# Side-chain substitutions in a minibinder against a YolD-like protein

The target was a YolD-like protein from Shimazuella.

Target sequence: MYRSLLETSQALPIPAVPYITMENDIMYKLEHAFSIEKPLLILYQSPFGHHQFSGYITEIATHDQWICMENGMLTKRIGIEDILLVVEWK

Starting binder sequence: QNSYDVEISYSKKAKDPRVLALIARVFMAALGLSEDEVRDILIDKFGVSPETAEEAVRRGKEQIEAFRRQQ

The predicted pose of the binder on its target:
Amino acid sequence: MYRSLLETSQALPIPAVPYITMENDIMYKLEHAFSIEKPLLILYQSPFGHHQFSGYITEIATHDQWICMENGMLTKRIGIEDILLVVEWK
Amino acid sequence: QNSYDVEISYSKKAKDPRVLALIARVFMAALGLSEDEVRDILIDKFGVSPETAEEAVRRGKEQIEAFRRQQ
């Protein structure tokens, strides 16, 4: 009578994997992340190759088509047309 | 549901094979995705052929390994 059936029907949660949503409007993402002060990982190109920067946008120059970004060590100016990929963790 | 949501925006220039290899590297090294997961994303979301996706993953993995050997 003590025996209660152990619940074995409850499956363990599926391990969490990142849920990835794809967009192709880079300018909107930059403006939004700047406005809410959210960090981004940006992959961009230059004449010297491909580069990666993780940090916060500190300035958007819409007329000149560049952004400035910073992290705890570096500040970088990136041409908007040179941006290849923008990653945002929600 | 998942607190691990990632939103990715990309340029049409990102479909260059050299850029795809770099994207594969970012996905594996920064997001922790497996080779199979990256391949599937490149095929399903970026719309590249399975052959192109496989090559991007291979090159991305080689870049990660090369970087680690130089540490």
């Amino acid at each position: 009578m003590y025996r209660s059936l152990l619940e074995t029907s409850q499956a363990l949660p599926i391990p969490a994997v990142p849920y990835i949503t794809m967009e192709n409007d880079i300018m909107y993402k930059l403006e939004h992340a700047f406005s809410i002060e959210k960090p981004l990982l940006i992959l961009y190109q230059s004449p010297f190759g491909h580069h990666q920067f993780s940090g916060y946008i500190t300035e958007i120059a819409t007329h000149d088509q560049w952004i400035c970004m910073e992290n705890g060590m570096l500040t970088k100016r990136i041409g908007i047309e040179d941006i290849l990929l923008v990653v945002e963790w929600k | 549901q998942n607190s691990y949501d990632v939103e990715i925006s990309y340029s049409k220039k990102a479909k260059d094979p050299r850029v795809l290899a770099l994207i594969a590297r970012v996905f594996m090294a920064a997001l922790g995705l497996s080779e199979d997961e990256v391949r599937d994303i490149l095929i399903d979301k970026f719309g590249v052929s399975p052959e192109t996706a496989e090559e991007a993953v291979r090159r991305g993995k080689e870049q990660i390994e090369a970087f680690r050997r130089q540490q």

All structures and binding outcomes here were predicted from models of the complex, and none was measured.

## 1. E7Y and L31A

The first mutant combined E7Y, in the binder's first strand, with L31A, in its first helix. E7 formed salt bridges with target K29 and K90, and L31 rested against target W89.

Together, the substitutions pushed predicted binding sharply downward, and the starting design remained the current lead. No reliable bound arrangement emerged. Losing either the charge pairing or the hydrophobic contact could have been responsible.

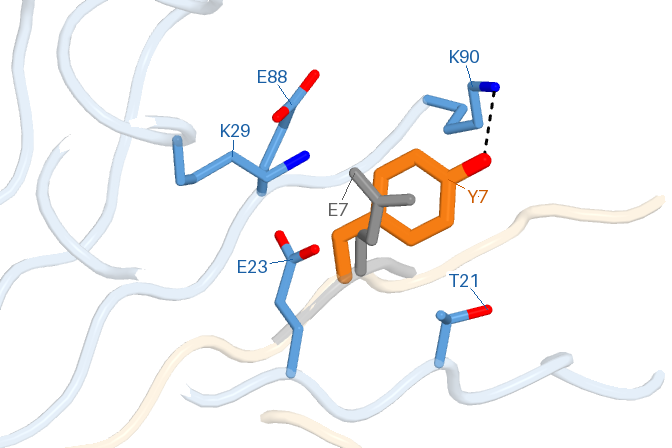
E7Y beside target K29, E88 and K90, with the old side chain in gray, the new one in orange and target residues in blue. In every panel, a dashed line is a polar contact in that particular model; only those that persist from model to model count as bonds in the text.

## 2. S9T and I23M

S9T altered a strand residue that touched target E23 and I26, while I23M altered a helix residue lying against target L85.

This mutant was predicted to underperform the current lead by a wide margin and was dropped. M23 still met L85, and T9 additionally reached target N24, D25 and K29. The branched threonine may have crowded that spot, although the methionine could also have been at fault.

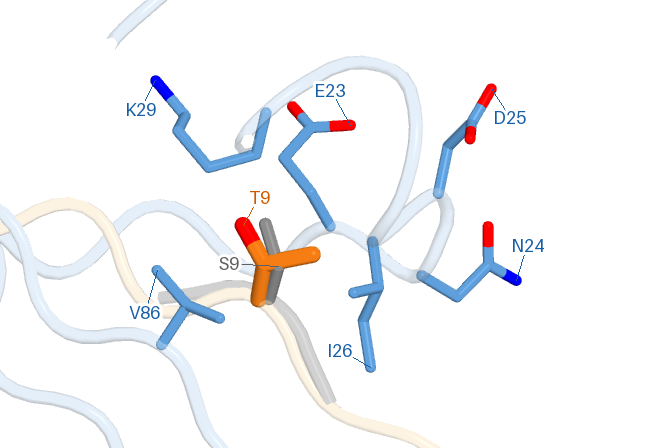
S9T among target E23, N24, D25, I26 and K29.

## 3. I23V and A30N

Both substitutions lay in the first helix. I23V shortened the side chain facing target L85, and A30N enlarged one that only grazed target L41 and W89.

Predicted affinity increased, and this mutant became the current lead. V23 preserved the contact with L85, while N30 settled against L41. The longer asparagine plausibly closed a gap, but its contribution could not be separated from that of the valine.

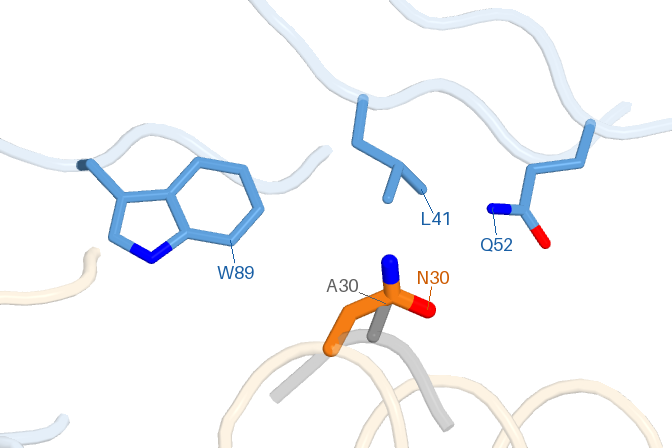
A30N near target L41, Q52 and W89.

## 4. S9A

S9A removed the hydroxyl from the serine beside target E23 and I26. This residue's backbone was hydrogen-bonded to target V86.

The mutant was expected to bind more tightly than the current lead, and it took over that role. A9 kept these interactions and also touched target K29, although binder V6 lost contact with target P18. The serine hydroxyl had no evident partner on the target, so a small nonpolar side chain was probably easier to bury.

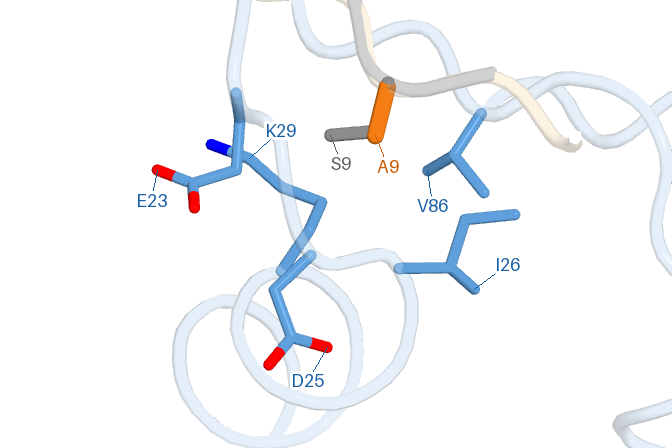
S9A with target E23, I26, K29 and V86.

## 5. Y10F and L31F

Y10F removed the hydroxyl from a strand tyrosine resting on target M22. L31F placed an aromatic ring where leucine had met target W89.

The pair drove computed binding steeply down and was not kept. F10 touched M22 and target L85, and F31 still met W89. However, binder L22, V23 and V26 lost their respective contacts with target H50, L85 and L41, suggesting that the helix no longer sat properly.

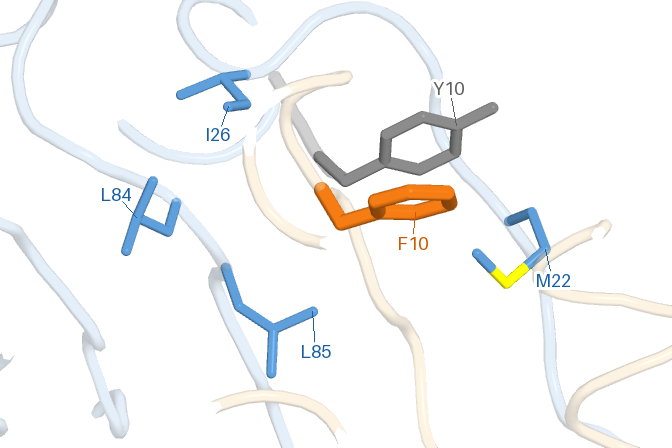
Y10F alongside target M22, I26, L84 and L85.

## 6. D5G and V26I

D5G removed a strand side chain that touched target Y19 and K90. V26I lengthened a helix residue in contact with target L41.

In the models, this mutant outperformed the current lead and replaced it. G5 gave up its packing but retained the backbone hydrogen bond to K90. Binder I26 now reached target L43, Q52 and L85 as well as L41. Better filling of this largely hydrophobic patch was a likely explanation, though neither substitution was tested alone.

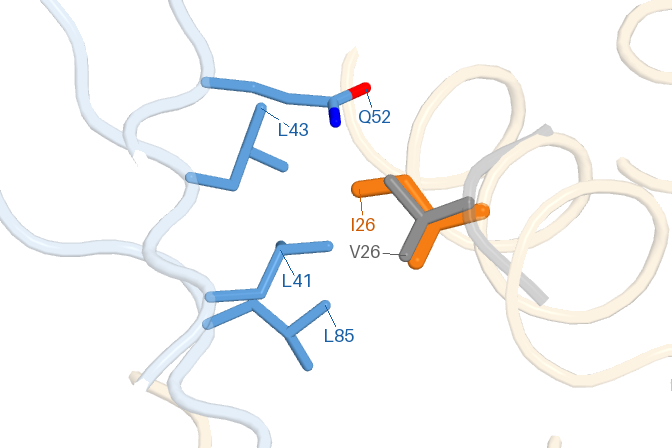
V26I facing target L41, L43, Q52 and L85.

## 7. Y10F and L31F

Y10F and L31F were next placed in the updated lead, where Y10 still lay against target M22 and L31 against target W89.

Modeled affinity decreased, and the pair was discarded. F10 stayed on M22, and F31 added target V87 to its contact with W89. Meanwhile, binder V23 and I26 both parted from target L85, and I26 also left target L41. The added bulk at position 31 may have disturbed packing further along the helix.

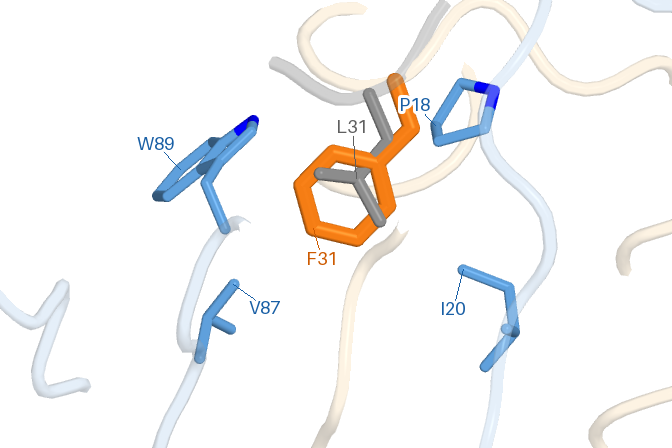
L31F near target P18, I20, V87 and W89.

## 8. Y10F and I43V

Here Y10F, at the contact with target M22, accompanied I43V in the binder's second helix. I43 had no persistent contact with the target.

The mutant was predicted to bind about as well as the current lead, which was retained. F10 stayed against M22 and V43 made no lasting contact, while binder F46 lost touch with M22. Tolerance of Y10F here cast suspicion on L31F in the earlier pairings.

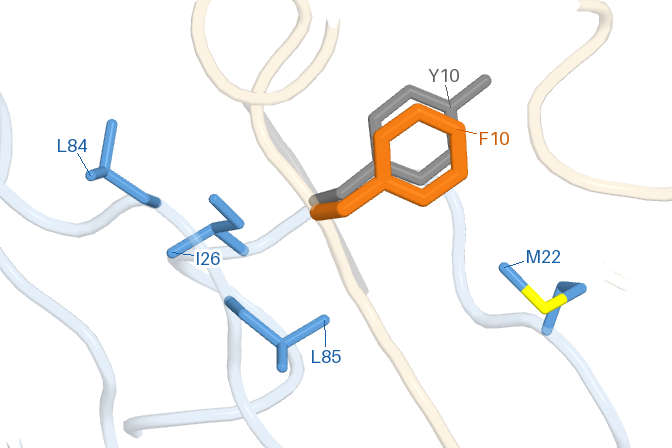
Y10F in the vicinity of target M22, I26, L84 and L85.

## 9. L31M and L33K

L31M put a flexible side chain in place of the leucine on target W89. L33K introduced a charge into the following loop, where L33 touched target P18.

These substitutions moved predicted binding downward and were not carried forward. The binder shifted on the target, with M31 meeting target P18, Y19 and I20 instead of W89, and K33 finding no steady partner. Binder Y10 gained contacts with target E23 and N24, but binder Y4, V6 and E7 each lost some packing. The original leucines probably helped hold the binder in position.

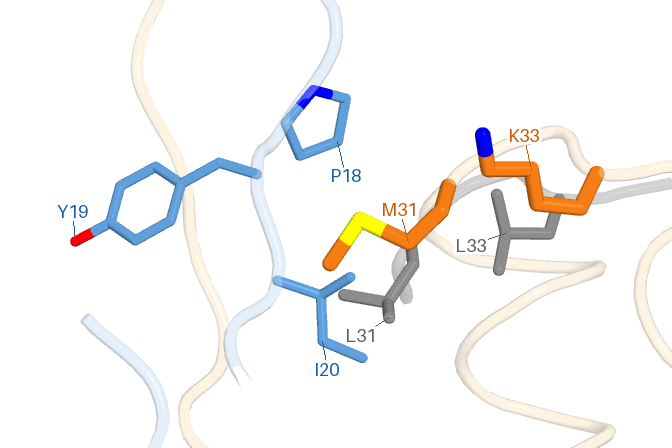
L31M and L33K near target P18, Y19 and I20, with the old binder superimposed on the new pose.

## 10. L31F

L31F was then tested alone, exchanging the helix leucine beside target W89 for a larger, more rigid residue.

The mutant fell far short of the current lead in predicted binding and was set aside. F31 touched target V87 and W89, but binder V6, V23 and I26 lost contact with target I20, L85 and L43, respectively. The ring alone was thus enough to do harm, probably by wedging neighboring surfaces apart.

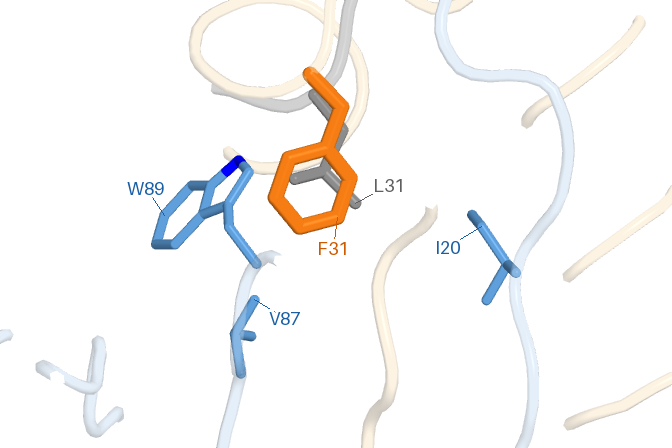
L31F with target I20, V87 and W89.

## 11. Y4R and I8K

Y4R and I8K introduced positive charges into the first strand. Y4 packed against target A16, P18 and W89, and I8 against target I20 and M22. Both also made backbone hydrogen bonds to the target.

Computed affinity fell drastically, leaving the current lead in place. The models yielded no dependable complex. Charged groups are costly to bury against nonpolar surfaces, and either substitution might have disrupted the strand pairing in this way.

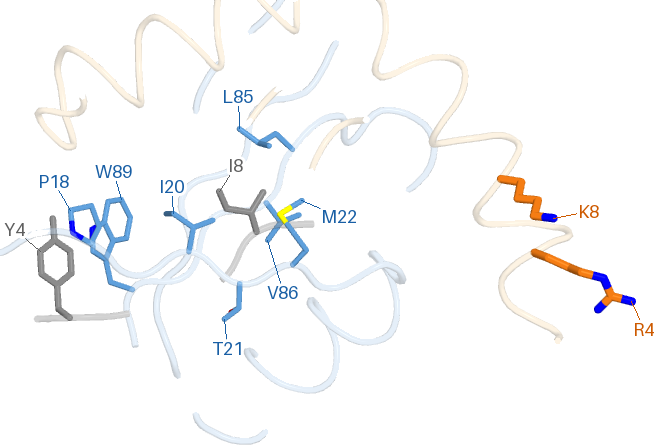
Y4R and I8K near target P18, I20, M22 and W89, with the mutant superimposed on the earlier design's pose.

## 12. A9V and L31A

A9V enlarged the strand alanine touching target E23, I26 and K29. L31A truncated the helix leucine on target W89.

This mutant was expected to bind much less tightly than the current lead and was rejected. V9 additionally reached target D25, A31 had no stable contact, and binder Y4 separated from target P18 and W89. Crowding at position 9, as suspected for threonine, or a cavity at position 31 could have explained the result.

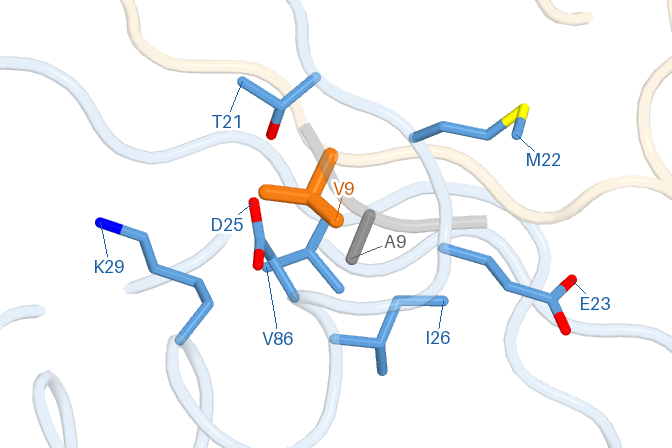
A9V among target E23, D25, I26 and K29.

## 13. Y10F

Y10F was examined by itself, removing only the hydroxyl from the strand residue lying on target M22.

The substitution left predicted binding essentially where it was, and tyrosine was kept. F10 maintained the contact with M22, although binder F46 again lost its own. The hydroxyl appeared to be dispensable.

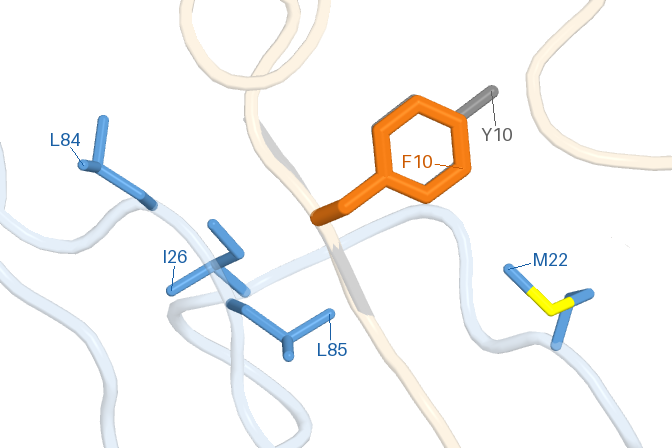
Y10F next to target M22, I26, L84 and L85.

## 14. V6A and F27V

V6A trimmed a strand residue packed against target P18, I20 and W89. F27V removed the ring from a helix residue touching target L85.

The mutant was predicted to perform far below the current lead and was abandoned. A6 kept its backbone hydrogen bonds to target Y19 and T21 but lost its packing, and V27 no longer held a contact. Binder Y4 also left P18 and W89. Backbone pairing apparently could not make up for the combined loss of hydrophobic bulk.

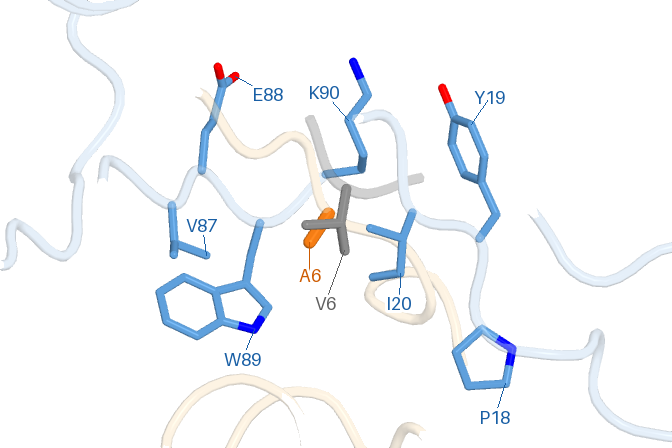
V6A facing target P18, I20 and W89.

## 15. E7K and Y10E

E7K reversed the charge of the strand glutamate that paired with target K29 and K90, close to target E23 and E88. Y10E replaced the ring on target M22 with an acidic group.

Predicted affinity decreased greatly, so the current lead stood. K7 packed against E23 and E88, but the salt bridges were gone and its charge lay near both target lysines. E10 only brushed M22 and its neighbors. Repulsion and lost aromatic packing may both have contributed.

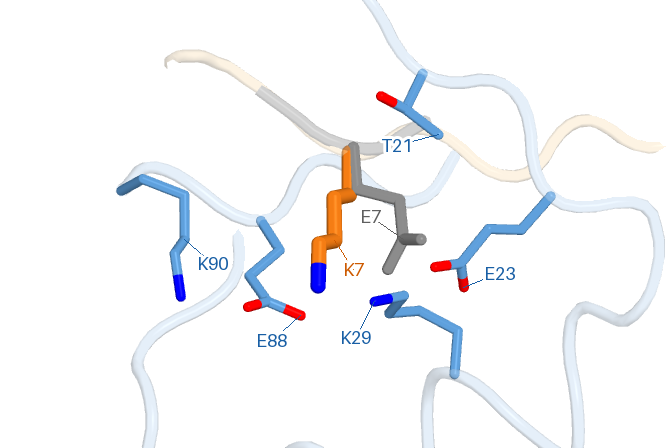
E7K amid target E23, K29, E88 and K90.

## 16. Y10E and R25M

Y10E, at the contact with target M22, was combined with R25M. R25, in the first helix, was hydrogen-bonded to target Q52.

The mutant was expected to bind less tightly than the current lead and was not adopted. E10 did pack against M22 this time, but M25 lost the hydrogen bond and scarcely reached Q52. Binder I26 and F27 left target L85, while binder I8 and F46 gained contact with it. Either the missing bond or the new charge beside a nonpolar residue could have been costly.

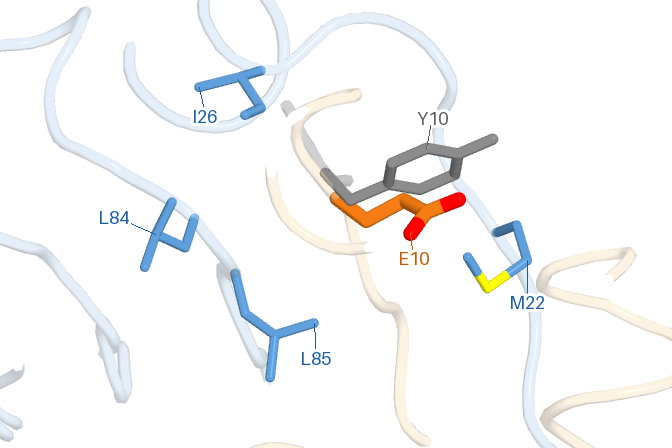
Y10E beside target M22, I26, L84 and L85.

## The final design and what the target favored

The best design was mutant 6, which carried D5G, S9A, I23V, V26I and A30N. It was predicted to bind far better than the starting design, with a confidently modeled interface.

Final binder sequence: QNSYGVEIAYSKKAKDPRVLALVARIFMANLGLSEDEVRDILIDKFGVSPETAEEAVRRGKEQIEAFRRQQ

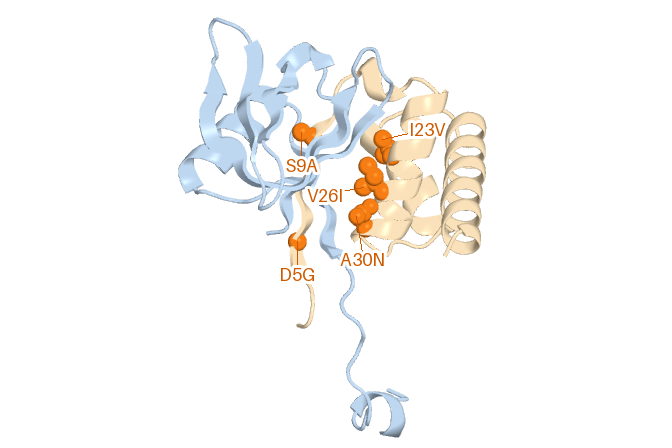
The final complex, with the target in pale blue, the binder in pale orange and side chains that differ from the start as orange spheres.

The predictions favored a binder strand that paired through its backbone with target Y19, T21 and E23 on one side and V86, E88 and K90 on the other. The best design kept hydrophobic Y4, V6 and I8 along this strand, covering target P18, I20, M22 and W89, with an acidic residue at position 7 between target K29 and K90. Alanine was preferred to serine at position 9, and either tyrosine or phenylalanine served at position 10.

In the first helix, the models favored closely fitted side chains: V23, I26 and F27 around target L85, N30 against target L41, and L31 against target W89, with R25 hydrogen-bonded to target Q52. Most of these preferences rested on paired substitutions, so their individual importance remained uncertain.

The clearest change to avoid was phenylalanine at position 31. With less certainty, the predictions also argued against branched residues at position 9, loss of the acid at position 7, new charges at positions 4, 8, 10 and 33, and shrinking the hydrophobic residues at positions 6, 27 and 31.